# Reshaping a helical minibinder against S-adenosyl-L-homocysteine hydrolase

The starting design is an 83-residue, three-helix minibinder that lays its first two helices against a mostly helical patch of S-adenosyl-L-homocysteine hydrolase from Novosphingobium. All structures and binding outcomes here come from computation, and none has been measured.

Target sequence, possibly one domain of the protein: MRKVAGARKALPRLAGVLACGLFIATRMSQAAAMPTVDGAEQLHRLDVMLQVTSKHCSGSSSDFRSAYAAFSQAHRSAIAKAAQQLRAQLVQRHGSIAAASAFERMNARLAAQYRGGHPWLDCEELQTVTRGLAMVQGSATLIEAADQILPKRQATRFATTRD

Starting design: MKKKKKKKRFKKIAAIFFKLLLIFLRILRKNYKKKGGKGRKKSRKLFELFESLFDKFIEFKKNPKKVEELAEEFAERLEELAD

The predicted pose of the binder on its target:
């Protein structure tokens, strides 16, 4: 049995901050009215962010396109389902003809948002995080990780529109 | 039944790995806020420790008999490096 005494105490400040974030998420889930919309959008946003930032970082010493490929392969079905659900929501809101261009405009907006990189993760950090995300088990768990990585969005019933 | 027991063990290890990933993300966000920008100063030991978990997690997937105690030890070491 390994020595446990060598382990130092956990940082109370770090645990306290993240516990508060979890606390808020628990209260929001009580509203249940939009869980699938938020989940599909978050997963789609994560995928676009990793794809775009991997291209941005491809000129650096931390080119993580292979890590993105592993992530994409590991979560292929979940990512495809998320995009399909998001398209279906756009069809419901805009009709089938307008939905395709709305989806393209959303993707263009996401790509523009991350063309210069991630707001607080640099290329080396993105590489390590992307490798970790490829190993996450289950789409619900992956969406929870996405909530920690993606910038906060204004919570509205029209969050999936082209804004 | 050995197959069912291996599946249960793998699920437990995967959950621990996810918890470690969340801790790593919390540390990265804290370092960004504390240092006033991306990539200003990085803990080499933090990255090496977390990346060593990838190899061990892959090994656990191939041979799920490895103990969760190693993952607990890694979580404690990650917390130490966060300070």
């Amino acid at each position: 049995m390994r020595k446990v005494a060598g382990a130092r105490k956990a940082l109370p400040r770090l645990a306290g901050v993240l516990a508060c974030g979890l606390f808020i998420a628990t209260r929001m889930s009580q509203a249940a009215a939009m869980p699938t919309v938020d989940g599909a959008e978050q997963l789609h946003r994560l995928d676009v962010m990793l794809q775009v930032t991997s291209k941005h970082c491809s000129g650096s010493s931390s080119d993580f396109r292979s890590a993105y490929a592993a992530f994409s392969q590991a979560h292929r079905s979940a990512i495809a389902k998320a995009a399909q659900q998001l398209r279906a929501q756009l069809v419901q809101r805009h009709g089938s003809i307008a939905a395709a261009s709305a989806f393209e405009r959303m993707n263009a907006r996401l790509a523009a948002q991350y063309r210069g990189g991630h707001p607080w993760l640099d290329c080396e950090e993105l590489q390590t995080v992307t490798r970790g995300l490829a190993m996450v088990q289950g789409s619900a768990t992956l969406i929870e990780a996405a909530d920690q990585i993606l910038p906060k969005r204004q919570a509205t019933r029209f969050a999936t529109t082209r804004d | 039944m050995k197959k069912k027991k291996k599946k249960k063990r793998f699920k437990k290890i995967a959950a621990i790995f996810f918890k470690l990933l969340l801790i790593f993300l919390r540390i990265l966000r804290k370092n960004y806020k504390k240092k006033g920008g991306k990539g200003r100063k990085k803990s080499r030991k933090l990255f090496e420790l977390f990346e060593s978990l990838f190899d061990k997690f892959i090994e656990f997937k191939k041979n799920p008999k490895k103990v969760e105690e190693l993952a607990e030890e890694f979580a404690e070491r990650l917390e130490e490096l966060a300070d």

Binder helix 1 runs from target Q137 to the target loop around W120, presenting F17, F18, L21, L22, F24, L25 and L28 along the way. Helix 2 follows the target helix from E124 to M135, with salt bridges at one end and nonpolar contacts at the other. Each variant is made from, and compared with, the best design so far, called the working design. Replacements always refer to the binder.

## The middle of helix 1

The first variant, R26I with L28V, is expected to be a much weaker binder. Binder L28 rests against target L121 and E125, whereas the shorter valine only grazes target W120 and L121. I26 gains a contact with target Q148, but the binder shifts and its F24 leaves target T128 and V129. Lost reach at position 28 is a plausible cause, though neither replacement is tested alone.

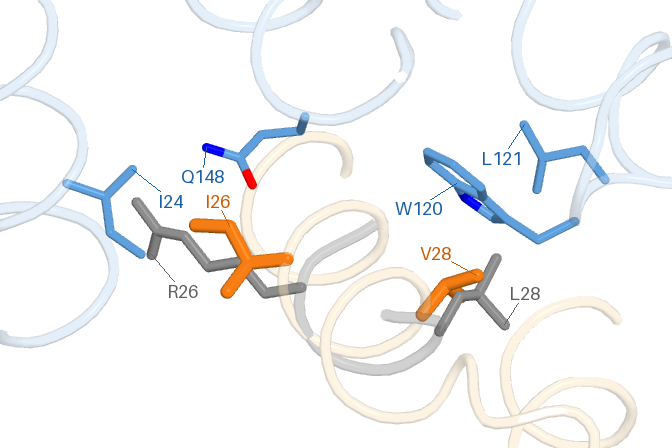
L28V and R26I near target W120, L121 and Q148, with old side chains gray, new ones orange and target residues blue. Here and below, any dashes link polar atoms that lie close in one sampled model; the text counts only contacts that most of the models share.

Combining L21K, V67Q, E76P and E79N is expected to give a much weaker binder, with no reliable placement on the target. Binder L21 covers target G132, where lysine would probably bury a charge. The other positions make no lasting target contact, but proline could also disrupt helix 3.

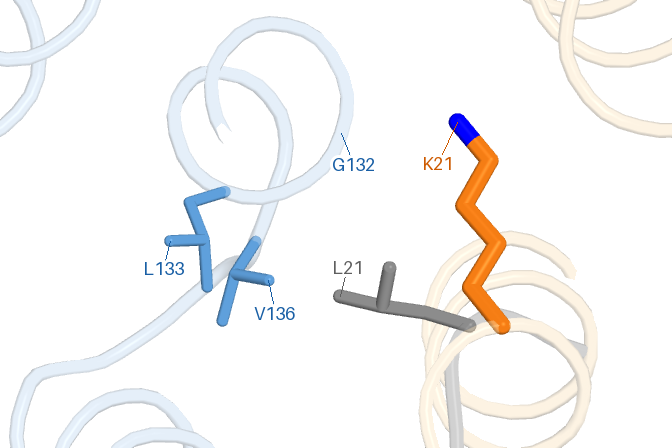
L21K overlaid on the earlier pose, beside target G132, L133 and V136.

With R29I and E79F, the design is expected to be a far weaker binder. Binder R29 lies against target W120 and hydrogen-bonds to the backbone of target Q148, while E79 is outside the interface. An isoleucine side chain cannot make that bond, which may matter, but the variant's pose is too uncertain to tell.

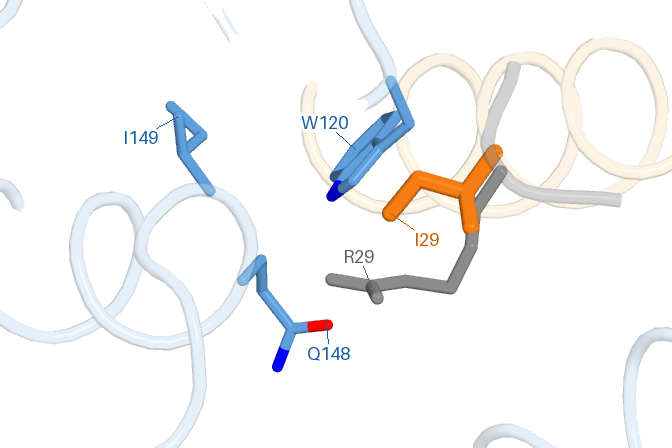
R29I overlaid on the earlier pose, near target W120, Q148 and I149.

## Packing against the target helices

A variant carrying A14S, F47Y, E79L and A82M is expected to be a much weaker binder. In the working design, A14 touches target Q137 and F47 lies across target E124, E125 and T128. Each gains a hydroxyl that could be costly to bury, although no dependable complex emerges to support that reading.

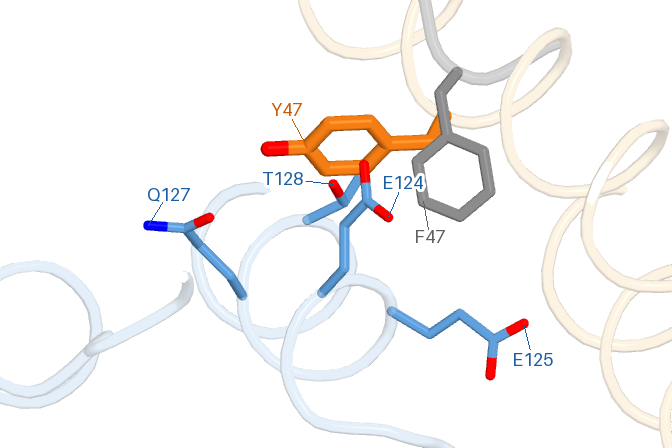
F47Y overlaid on the earlier pose, with target E124, E125 and T128.

R26M, Y32I, F47S and E69V together are also expected to make a far weaker binder. They remove the rings that meet target W120 (from Y32) and target E124, E125 and T128 (from F47). Losing packing on both helices at once may be why no convincing pose is found.

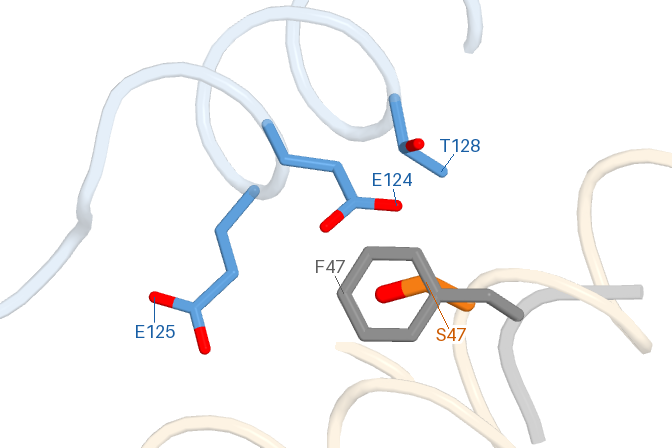
F47S overlaid on the earlier pose, facing target E124, E125 and T128.

For L22F, E76D, E80M and A82L, the expectation is a much weaker binder. Of the original residues, only L22 steadily touches the target, at A145. A phenyl ring may be too bulky there, but the pose is unresolved and the helix 3 replacements could contribute.

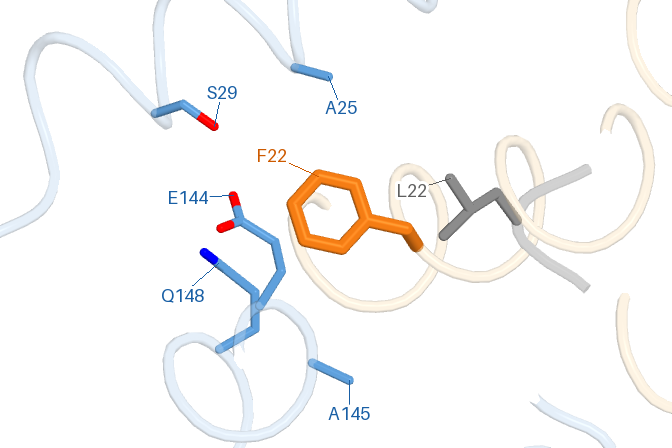
L22F near target E144, A145 and Q148.

The pair L28M and F54Y is expected to give about as strong a binder as the working design, and is not kept. Methionine preserves the contacts with target L121 and E125, consistent with length mattering at position 28. Y54 stays on target T128 and R131 but gives up G132 and M135. As the binder shifts, gains such as a hydrogen bond from its R29 to the backbone of target D147 may offset the losses.

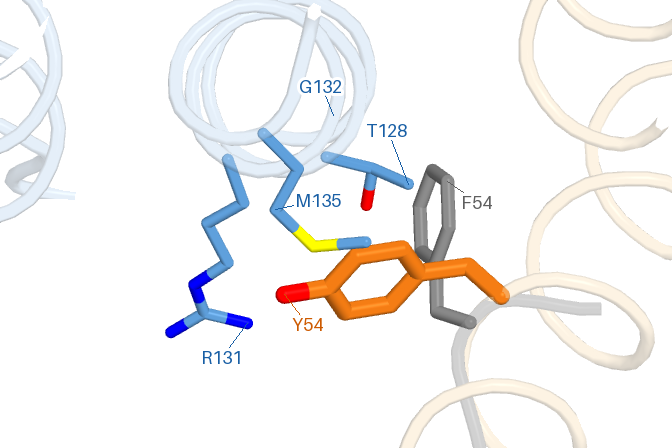
F54Y beside target T128, R131, G132 and M135.

## The loop around target W120

Introducing K30V, K38Y and D83F is expected to produce a far weaker binder, and its placement is uncertain. Only K38 among these engages the target, lying along P119, W120 and L121 and hydrogen-bonding to the H118 backbone. A rigid ring may follow this loop less readily than a flexible lysine.

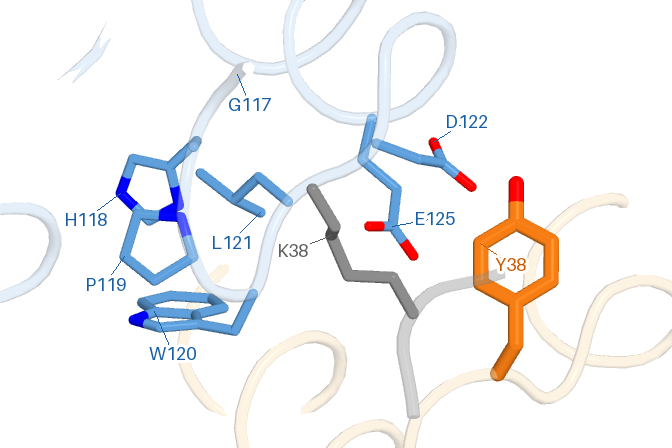
K38Y overlaid on the earlier pose, by target H118, P119, W120 and L121.

The variant with Y32S and E69F is expected to be a weaker binder. Serine still touches target W120 but offers much less surface than tyrosine, and position 69 loses only a glancing contact with target M1. The binder also moves, separating its F17, F24 and L28 from target G132, V129 and E125 respectively, so the cost may be spread along helix 1.

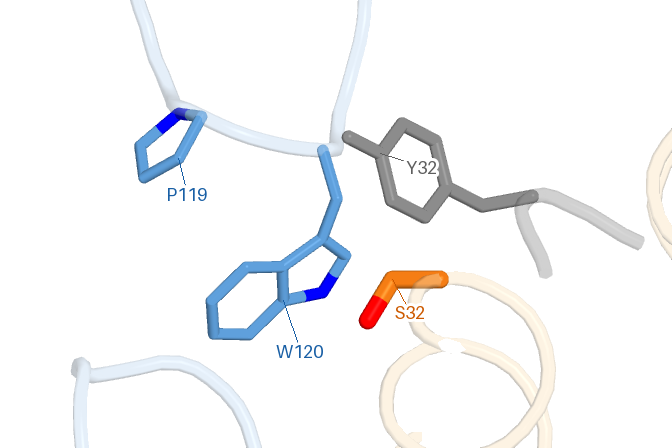
Y32S next to target P119 and W120.

## Along helix 1 from target Q137

Together, A14Q, F18N, F47L and E51Q are expected to make a stronger binder, and all four enter the working design. Q14 keeps alanine's contact with target Q137 and adds a hydrogen bond to the target M135 backbone. N18 trades the ring's packing across target V136, T141, E144 and A145 for hydrogen bonds to the Q137 backbone and to T141, which it still lies against. This edge of the site offers polar groups that amides seem to suit.

On helix 2, L47 and Q51 retain their predecessors' contacts around target T128. In the shifted pose, binder F17 and L21 also reach target V136, while binder K38 loses part of its hold on the target W120 loop. No single replacement can take the credit.

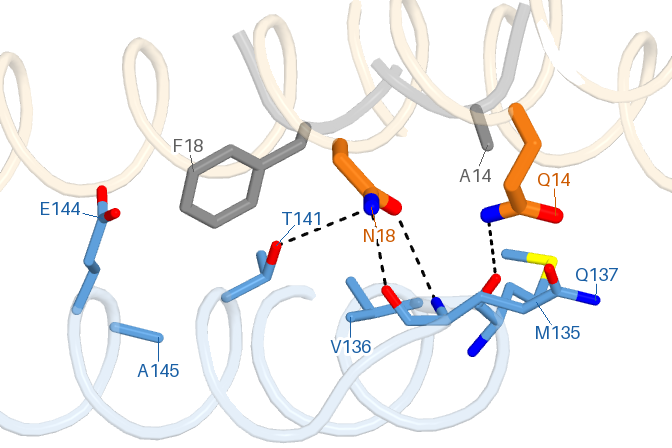
F18N and A14Q among target M135, V136, Q137 and T141.

Adding I16D and L25V is expected to yield a stronger binder, and both are carried forward. Valine touches the same target residues as leucine (V129, A145, Q148 and I149), and position 16 stays off the interface, so their own contacts do not explain the gain. It may come from the adjusted pose, in which binder R26 forms a salt bridge with target E144 and binder L28 returns to target E125.

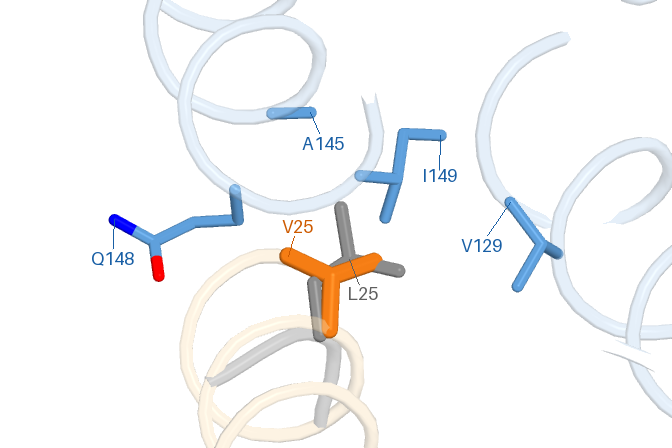
L25V with target V129, A145, Q148 and I149.

The variant bearing I23L, Y32K and D83N is expected to be a stronger binder and becomes the working design. K32 still lies against target W120 and adds a salt bridge to target E125. Unlike the serine and isoleucine tried here, lysine offers both a long hydrocarbon stem and a positive tip. That may outweigh the loss of binder K42's salt bridges to target D122 and E124. Positions 23 and 83 have no persistent target contact, though indirect effects remain possible.

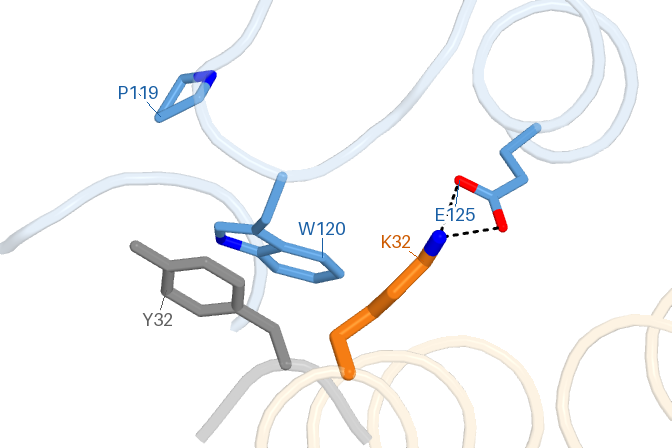
Y32K beside target P119, W120 and E125.

## The target surface from E124 to A145

L20A with R44K is expected to give a weaker binder. Position 20 is off the interface, and K44 keeps arginine's salt bridge to target E124. However, the pose shifts, parting binder F17 from target G132, binder R26 from target E144 and binder Q51 from target E124. Arginine's longer reach, or L20's contribution to the fold, may help hold the alignment.

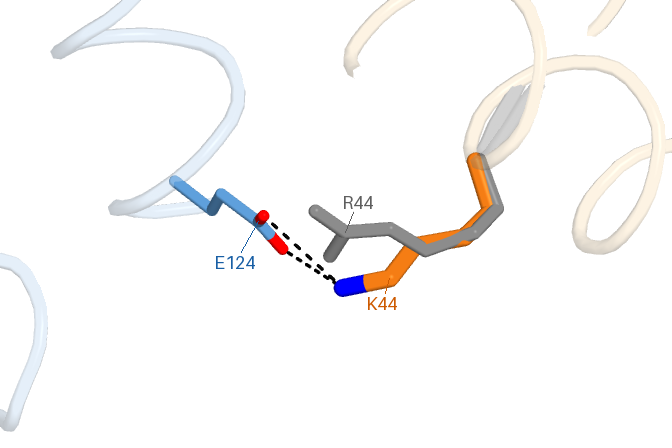
R44K opposite target E124.

A much weaker binder is expected from F17Y, L28M and D55F. Y17 keeps its packing on target G132, M135 and V136 and even hydrogen-bonds to the G132 backbone, while M28 preserves leucine's contacts. F55, however, forfeits aspartate's salt bridge to target R131, and binder F54 loses target T128. The missing charge pair is a reasonable suspect, though burying tyrosine's hydroxyl could also carry a cost.

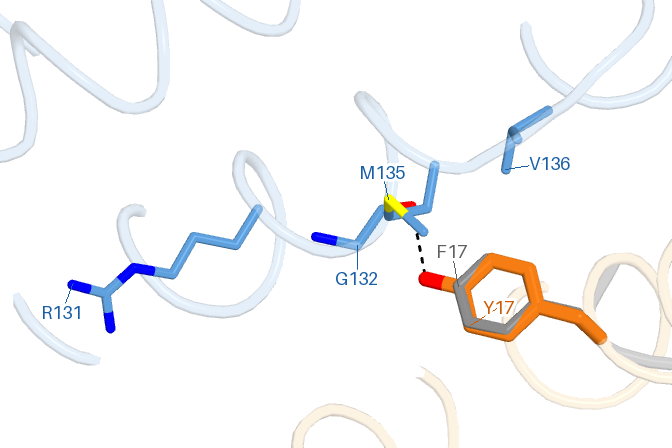
F17Y near target R131, G132, M135 and V136.

With F17A and L21F, the design is expected to be a far weaker binder. Alanine abandons F17's contacts with target G132, M135 and V136. F21 adds target V129 to leucine's contacts with target G132, L133 and V136, but a ring one turn along the helix apparently cannot stand in for the one removed.

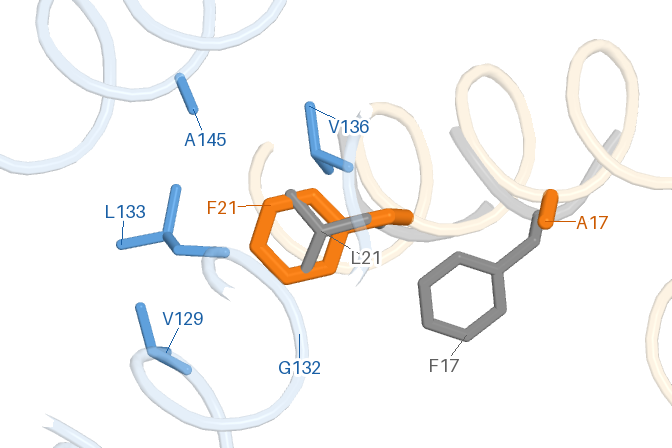
L21F and F17A with target V129, G132, L133 and V136.

The combination of Q14E, L22I, R44L and L47T is expected to be a much weaker binder. Glutamate lacks glutamine's hydrogen-bond donor, and position 14 loses its bonds to target M135 and Q137. Target E124 loses both the salt bridge from binder position 44 and the hydrogen bond from binder Q51. I22 and T47 keep the same packing partners, so the polar losses seem the likelier cause, although these β-branched residues also suit helices less well than leucine.

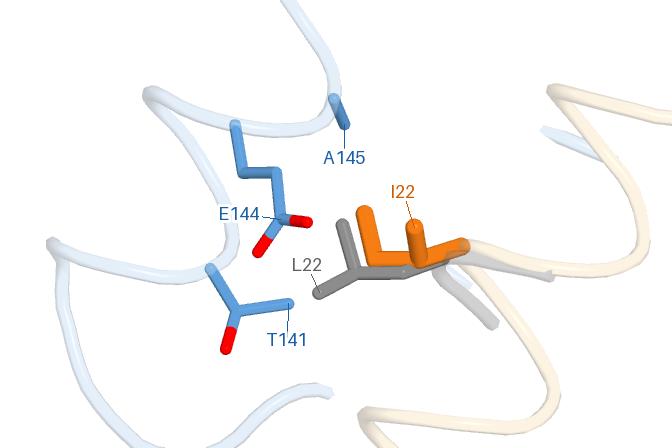
L22I against target T141, E144 and A145.

Pairing L21F with E79D is expected to give a weaker binder. F21 again adds target V129, and D79 picks up target A7, but binder F17 slips off target G132. Both variants containing F21 fall behind, suggesting that the ring crowds a spot that leucine fits, though neither isolates it.

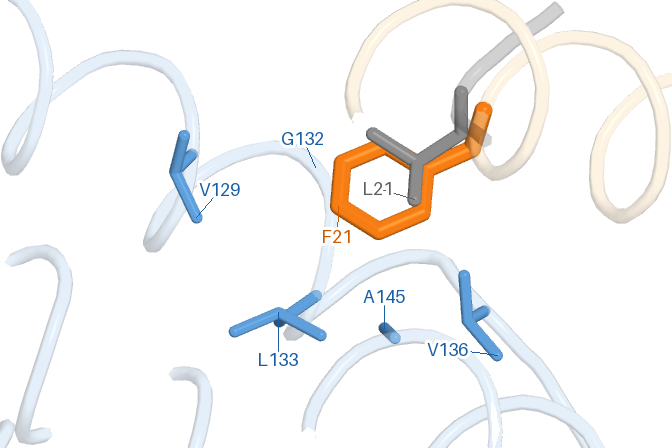
L21F beside target V129, G132, L133 and V136.

## The interface as a whole

The best design overall carries A14Q, I16D, F18N, I23L, L25V, Y32K, F47L, E51Q and D83N, and is expected to be a much stronger binder than the starting design.

Final design: MKKKKKKKRFKKIQADFNKLLLLFVRILRKNKKKKGGKGRKKSRKLLELFQSLFDKFIEFKKNPKKVEELAEEFAERLEELAN

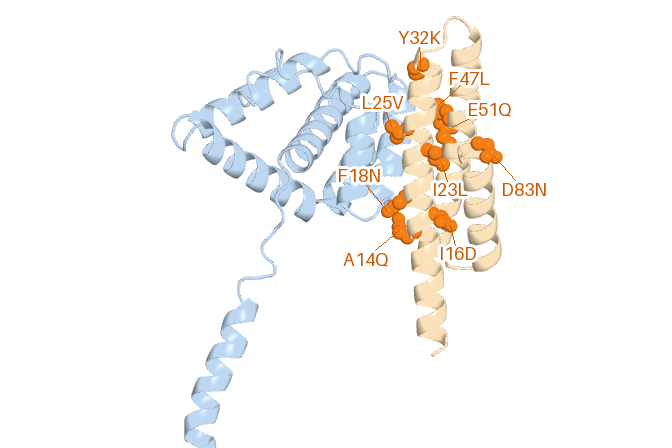
The final complex, with the target pale blue, the binder pale orange and side chains that differ from the start as orange spheres.

The predictions favor a nonpolar center with carefully sized side chains. Binder F17 and L21 cover target G132, whose lack of a side chain allows close approach, while binder F54, F57 and I58 gather around target M135. Binder F24 and L47 meet target T128, and the aliphatic L22, V25 and L28 continue the packing along helix 1.

Around that center, they favor polar groups with specific partners. Amides at binder positions 14 and 18 bond to the target between M135 and T141, and binder Q51 and R29 bond to target T128 and Q148 respectively. Positive residues at binder positions 26, 32 and 44 pair with target E144, E125 and E124, and a negative one at 55 pairs with target R131.

The predictions disfavor variants that put charge or extra bulk at binder position 21, place small side chains at 17, 28 or 32, or remove the polar partnerships at 14, 29, 44 or 55. Because the replacements come in groups, each of these preferences is an inference.